# Mutating a nanobody against ModE

Our target is the bacterial transcriptional regulator ModE: MTRLTLRLDFAPGSRLGPGKVRLLEEIGRHGSISAAGRALGMSYRRAWLLVDEVNRSFRDPAVATQLGGPGGGGAALTDWGRTLVALYREVERAAAGAAAGPLRTLEAQLAPPVAPQVAPGGPEGAAPAAPPEPEA

We start from this nanobody: QLQLVESGGGLVQPGGSLRLSCEASGFTVSKELMYWYRQAPGKQRELVAFIMRRGSTIYADSVKGRFTISRDNAKNTVYLQMNSLRPEDTAIYYCAKLPSDGYVIEFYWGKGTPVTVSS

Predicted structure:
């Protein structure tokens, strides 16, 4: 099944994508920005900055924080934060539902997987590109 | 065991009013995020209103100023007062909740109560 990845770009410039939403979900699960960041392979600083961005994007903050807790400080989703995650997942489900027909047409045209080919005598030391990070 | 039972739906003329009730058992409505959703035939379920644990409320733009969500904690019941009803408000109305824990992406749904707005 093809996965649809969505980022919502709100005027005047706020963005909400799967990276921020996954971070909110993990904060709800772990009670800590630091622990949530670790669960996602993300530094505490990046996790904190994404939380700060989300907290400035809407009329109410999504995350309430407390300094000095185990694992880098306590955090919890607010009532708005829980609702924000639920609404984002509803938008995601609705978009996937509406796009199902066209997506099946695209899937029917996918090439079979092939192994990467080895170029003869290629340049020394080229590294593959890092996998993409989820949209924030 | 958790239960949400909606009632109060029916047939009403445009411009009329209805009050929907959602009686909860197995949990305390004031400790949960409580929602009203609706689903018109052939459409996706959509948010109508919700009430935060501390009592503040949020409404979809299409119903703002016409609908009011409220609760009666003594009766463990959530209400949706629907005024100035229009044909586009015709739908099955569902009460829903998100659990109180900090990890929530799955709604618990009631059975629904049908509302028809027509001449």
């Amino acid at each position: 099944m093809t996965r649809l990845t969505l980022r919502l770009d709100f005027a005047p410039g706020s963005r909400l994508g799967p990276g921020k939403v996954r971070l909110l979900e993990e904060i709800g699960r772990h009670g800590s920005i630091s622990a949530a960041g670790r669960a996602l392979g993300m530094s505490y600083r990046r996790a904190w900055l994404l939380v700060d961005e989300v907290n400035r994007s809407f009329r109410d903050p999504a995350v309430a924080t407390q300094l000095g807790g185990p694992g880098g400080g306590g955090a919890a989703l607010t009532d708005w934060g829980r609702t924000l995650v639920a609404l984002y997942r509803e938008v995601e489900r609705a978009a996937a539902g509406a796009a199902a027909g066209p997506l099946r047409t695209l899937e029917a045209q996918l090439a079979p997987p092939v192994a990467p080919q080895v170029a003869p005598g290629g340049p020394e030391g080229a590294a593959p590109a890092a996998p993409p990070e989820p949209e924030a | 065991q958790l239960q949400l039972v909606e009632s109060g739906g029916g047939l009403v003329q445009p411009g009329g009013s209805l009050r929907l009730s959602c009686e909860a058992s197995g949990f305390t409505v004031s400790k949960e995020l409580m929602y009203w959703y609706r689903q018109a035939p052939g459409k996706q379920r959509e948010l109508v209103a919700f009430i935060m644990r501390r009592g503040s409320t949020i409404y979809a733009d299409s119903v703002k100023g016409r609908f009011t969500i409220s609760r009666d904690n003594a009766k463990n019941t959530v209400y949706l007062q629907m005024n100035s009803l229009r044909p586009e408000d015709t739908a099955i109305y569902y009460c829903a909740k998100l659990p109180s824990d900090g990890y929530v992406i799955e709604f618990y749904w009631g059975k629904g109560t049908p509302v028809t707005v027509s001449s």

The site is mostly helical, running from Asp79 to Ala94 of ModE, with its Gly28 and Arg29 alongside. The nanobody meets it with all three CDR loops and part of its framework. We number each chain sequentially, without an antibody scheme.

Every structure and change in binding here is computed, and none is measured. We compare each mutant with the parent sequence, meaning the best design so far.

## Asn for Arg53, Leu for Tyr103

With asparagine in place of Arg53 and leucine in place of Tyr103, predicted association is strongly disfavored relative to the parent sequence. There, Arg53 in CDR2 forms a salt bridge with target Asp79, and Tyr103 in CDR3 rests against target Arg29. The mutant has no reliable placement, and we cannot separate the two effects.

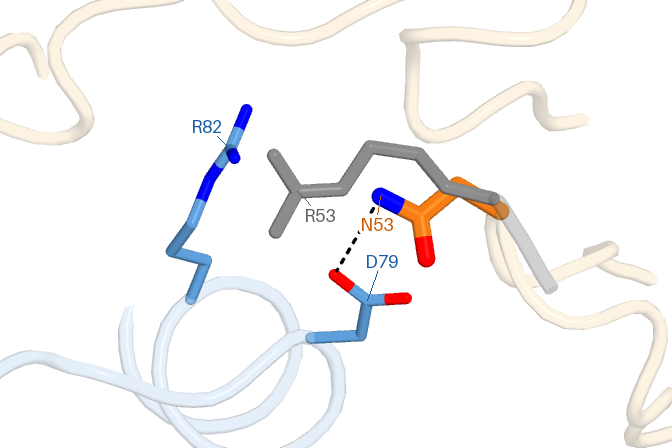
Asparagine (orange) replaces Arg53 (gray), with target Asp79 and Arg82 in blue. Only one of the repeated predictions is pictured each time, with dashes for its possible hydrogen bonds; the text follows the consensus of the predictions, so the two can differ.

## Val for Leu33

Checked computationally, valine in place of Leu33 looks like an upgrade, and we carry it forward. Leucine at this CDR1 position touches target Asp79 and Arg82, while the shorter valine keeps only Asp79. The binder's Ile105 gains contact with target Ala86, though its Asp101 loses a backbone hydrogen bond to target Arg82. Perhaps the smaller side chain lets CDR3 settle differently.

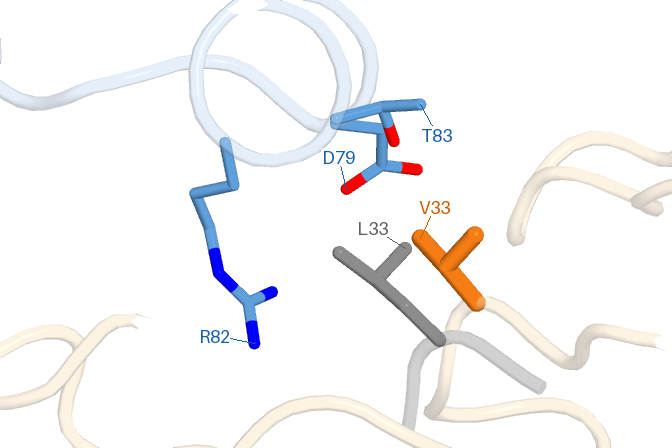
Valine replaces Leu33, shown with target Asp79, Arg82 and Thr83.

## Asn for Gly102, Ser for Tyr103

Asparagine in place of Gly102, with serine in place of Tyr103, is a predicted gain for binding, so both stay. Glycine only grazes target Gly28, whereas asparagine lies against it and hydrogen-bonds to target Arg82. Serine keeps the contact with target Arg29, and the binder's Arg53 no longer sits near the like charge of target Arg82. Either mutation could be responsible.

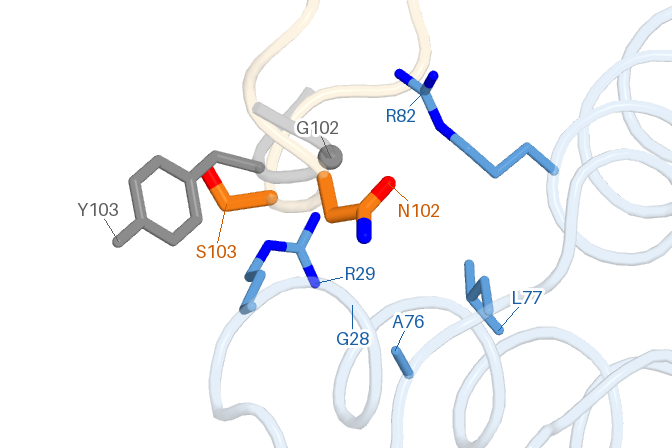
Asparagine and serine replace Gly102 and Tyr103, shown with target Gly28, Arg29 and Arg82.

## Ser for Pro99, Gln for Asn102

Relative to the parent sequence, the mutant with serine in place of Pro99 and glutamine in place of Asn102 is predicted to bind better, and we keep both. Position 99 retains its backbone hydrogen bond to target Arg82. Glutamine gives up asparagine's contacts to lean on that arginine, which the binder's Ile105 now also reaches. Closer packing around the arginine may explain the pair's advantage.

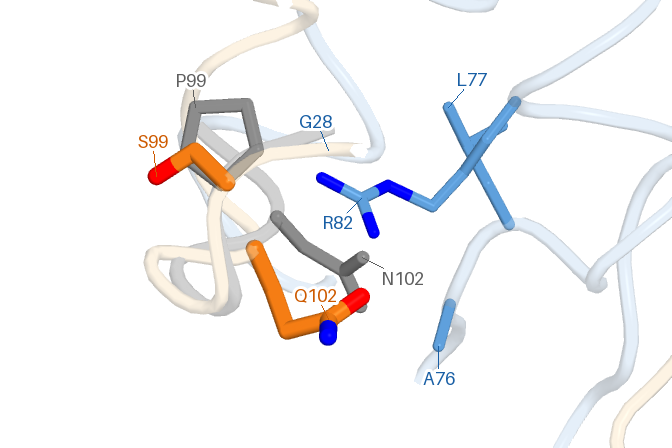
Serine and glutamine replace Pro99 and Asn102, shown with target Gly28, Ala76, Leu77 and Arg82.

## Ile for Tyr35

With isoleucine in place of Tyr35, predicted affinity falls sharply. This CDR1 tyrosine both presses against target Thr83 and hydrogen-bonds to it, while isoleucine makes no lasting contact, presumably lacking the reach and the hydroxyl. The binder's Phe50 also loses target Trp80, and a new salt bridge from its Arg45 to target Glu90 apparently cannot compensate.

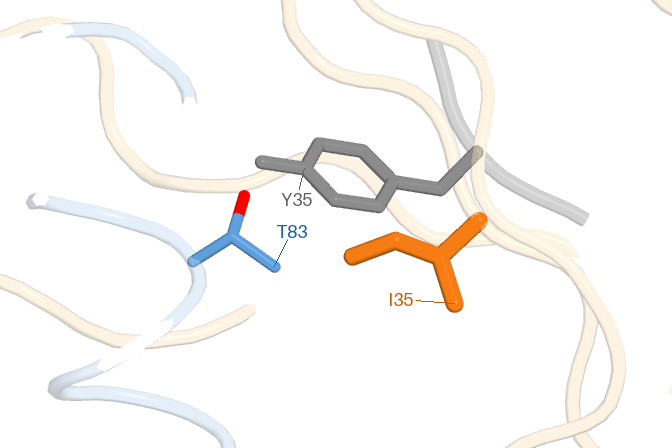
Isoleucine replaces Tyr35, shown with target Thr83.

## Trp for Phe50, Tyr for Arg53

Against ModE, tryptophan in place of Phe50 with tyrosine in place of Arg53 makes for a far worse predicted binder. In the parent sequence, Phe50 nestles against target Trp80 and Thr83. Tryptophan may crowd that spot, and tyrosine cannot form the salt bridge to target Asp79, but we have no dependable structure to check.

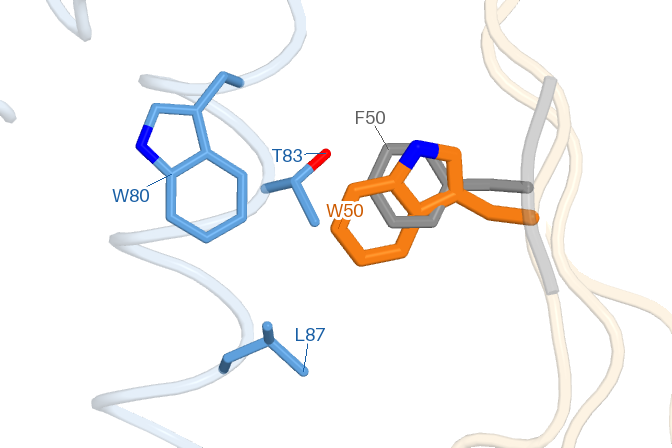
Tryptophan replaces Phe50, shown with target Trp80, Thr83 and Leu87.

## His for Tyr35, Glu for Ser99

For the mutant carrying histidine in place of Tyr35 and glutamate in place of Ser99, modelled association is heavily disfavored. Histidine merely brushes target Thr83, losing tyrosine's hydrogen bond, and the binder's Tyr37 loses its own to target Glu90. Glutamate preserves the backbone bond to target Arg82, so suspicion leans toward position 35, without proof.

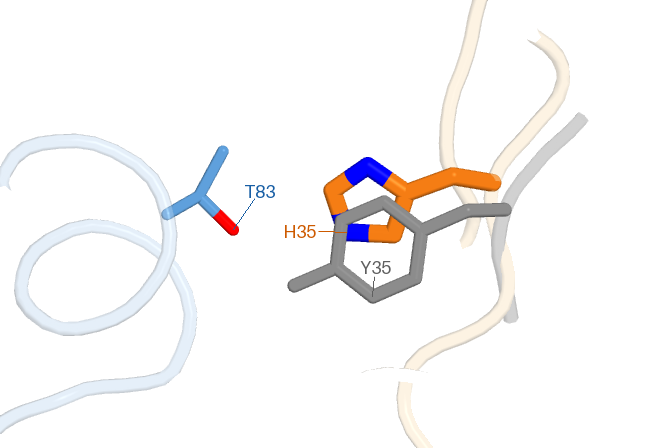
Histidine replaces Tyr35, shown with target Thr83.

## Ile for Ser99, Val for Phe107

On computation, isoleucine in place of Ser99 with valine in place of Phe107 looks like a major downgrade. The original residues supply a backbone hydrogen bond to target Arg82 and a ring against target Ala86. Valine may be too short to substitute, but the mutant's position is too uncertain to tell.

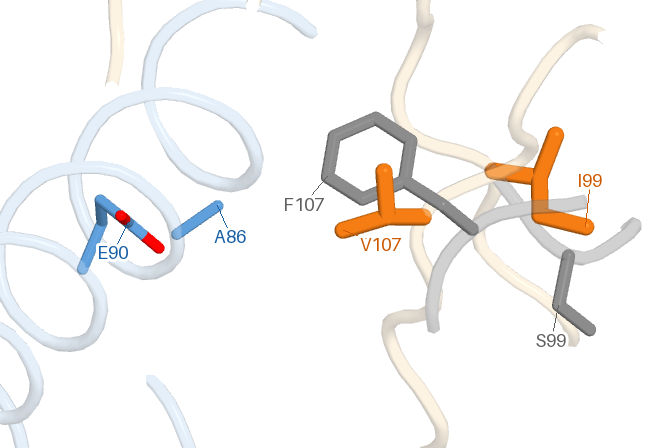
Isoleucine and valine replace Ser99 and Phe107, shown with target Ala86 and Glu90.

## Tyr for Arg53, Ser for Gln102

Tyrosine in place of Arg53, with serine in place of Gln102, is a large predicted loss for binding. The pair removes the charge that meets target Asp79 and shortens a side chain lying on target Arg82. Both could matter, though no trustworthy complex emerges.

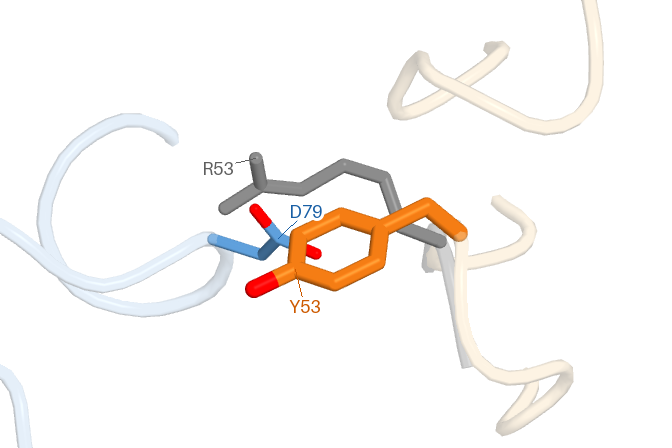
Tyrosine replaces Arg53, overlaid on the earlier design's pose with target Asp79.

## Leu for Tyr35

Compared with the parent sequence, leucine in place of Tyr35 is expected to bind far worse. The mutant finds no convincing fit, but here one mutation is responsible. As with isoleucine, hydrophobicity alone seems a poor substitute for tyrosine's ring and hydrogen bond at target Thr83.

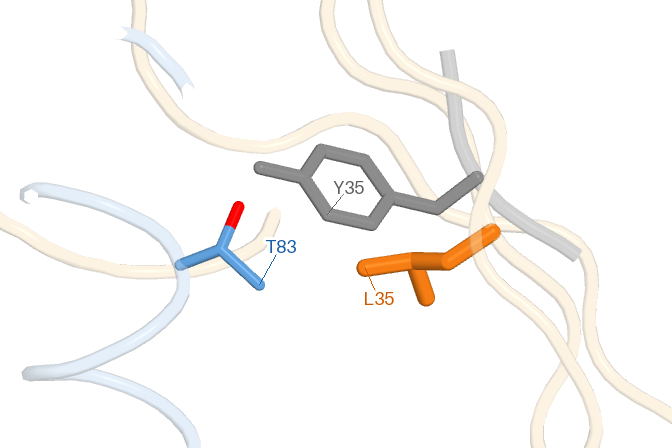
Leucine replaces Tyr35, shown with target Thr83.

## Asn for Tyr35, Tyr for Ser103

With asparagine in place of Tyr35 and tyrosine in place of Ser103, computed affinity drops steeply. The old residues meet target Thr83 and Arg29, respectively, while the new contacts are uncertain. Since earlier designs accommodate Tyr103, the likelier cause is asparagine, which is polar but short.

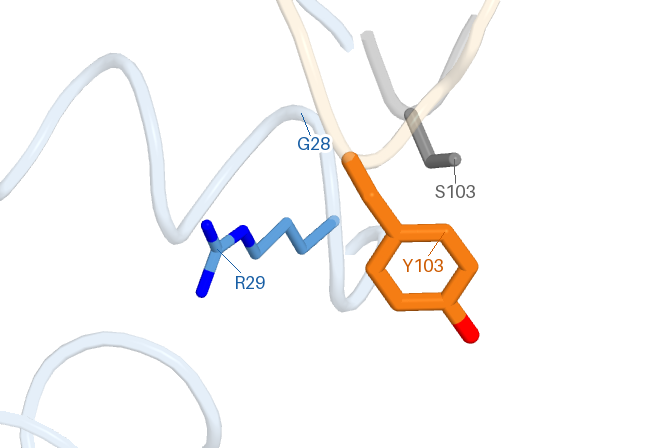
Tyrosine replaces Ser103, shown with target Gly28 and Arg29.

## Asn for Arg53

On its own, asparagine in place of Arg53 makes for a worse predicted binder. It still hydrogen-bonds to target Asp79, but the salt bridge and packing disappear. The binder's Phe50 and Ile58 also lose target Trp80, and its Leu47 loses target Leu87. The charge pair may therefore help seat the neighboring hydrophobic patch.

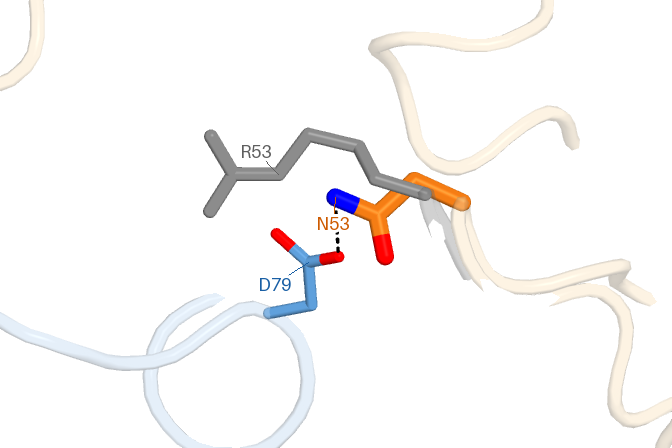
Asparagine replaces Arg53, shown with target Asp79.

## Leu for Phe107

For leucine in place of Phe107, predicted association is disfavored relative to the parent sequence. Phenylalanine covers target Ala86, whereas leucine only skims target Glu90, and the binder's Ile105 loses target Arg82. Reaching a residue as small as alanine may take the larger ring.

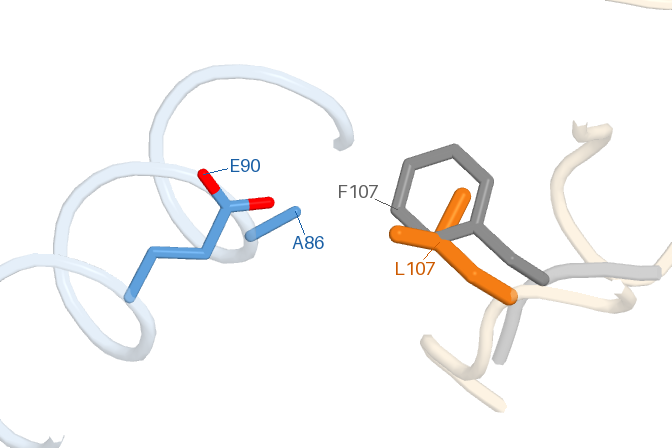
Leucine replaces Phe107, shown with target Ala86 and Glu90.

## Ile for Phe50, Asp for Leu98

When modelled, isoleucine in place of Phe50 with aspartate in place of Leu98 looks like a severe downgrade. We remove the ring against target Trp80 and Thr83, and the leucine against target Arg82. Aspartate could in principle pair with that arginine, but we have no reliable arrangement to inspect.

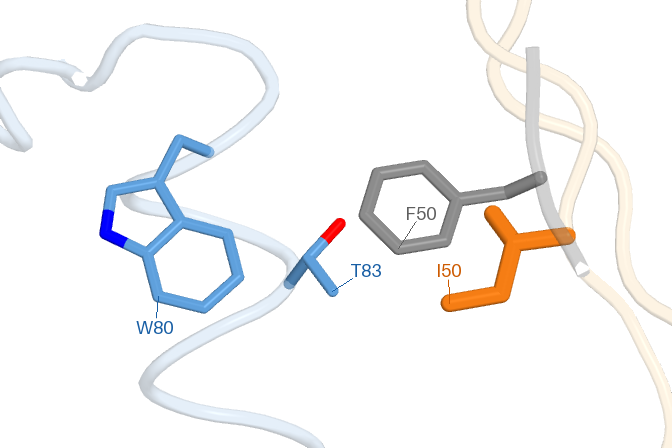
Isoleucine replaces Phe50, shown with target Trp80 and Thr83.

## Arg for Leu98, Gly for Ser103

Arginine in place of Leu98, with glycine in place of Ser103, is a heavy loss for predicted binding. Where leucine touches target Arg82, a positive charge may be repelled, while glycine may loosen the loop beside target Arg29. With no credible bound structure, both ideas remain inferences.

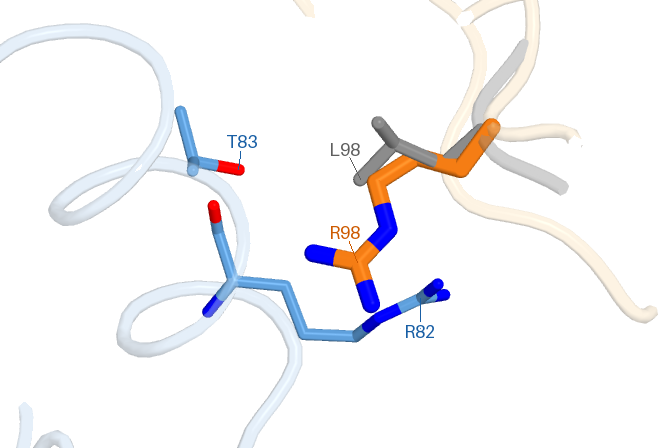
Arginine replaces Leu98, overlaid on the earlier design's pose with target Arg82 and Thr83.

## What the predictions favor

The best design carries Val33, Ser99, Gln102 and Ser103. Its interface is confidently modelled, and it is predicted to bind far better than the start.

Here is its sequence: QLQLVESGGGLVQPGGSLRLSCEASGFTVSKEVMYWYRQAPGKQRELVAFIMRRGSTIYADSVKGRFTISRDNAKNTVYLQMNSLRPEDTAIYYCAKLSSDQSVIEFYWGKGTPVTVSS

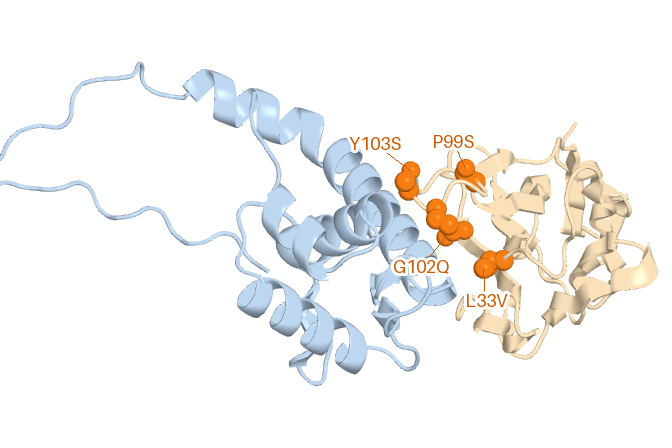
The final complex shows ModE in pale blue and the nanobody in pale orange, with mutated side chains as orange spheres.

The predictions favor a binder with tyrosine at 35 to reach and hydrogen-bond to target Thr83, arginine at 53 to pair with target Asp79, and phenylalanine at 107 to cover target Ala86. Single mutations support each of these, as well as valine over leucine at 33.

Paired mutations suggest, less firmly, keeping the binder's Phe50 against target Trp80, surrounding target Arg82 with the uncharged Leu98, Ser99 and Gln102, and placing a small serine at 103. The changes to avoid are shortening the side chain at binder position 35, removing the charge at 53 and giving up the ring at 107.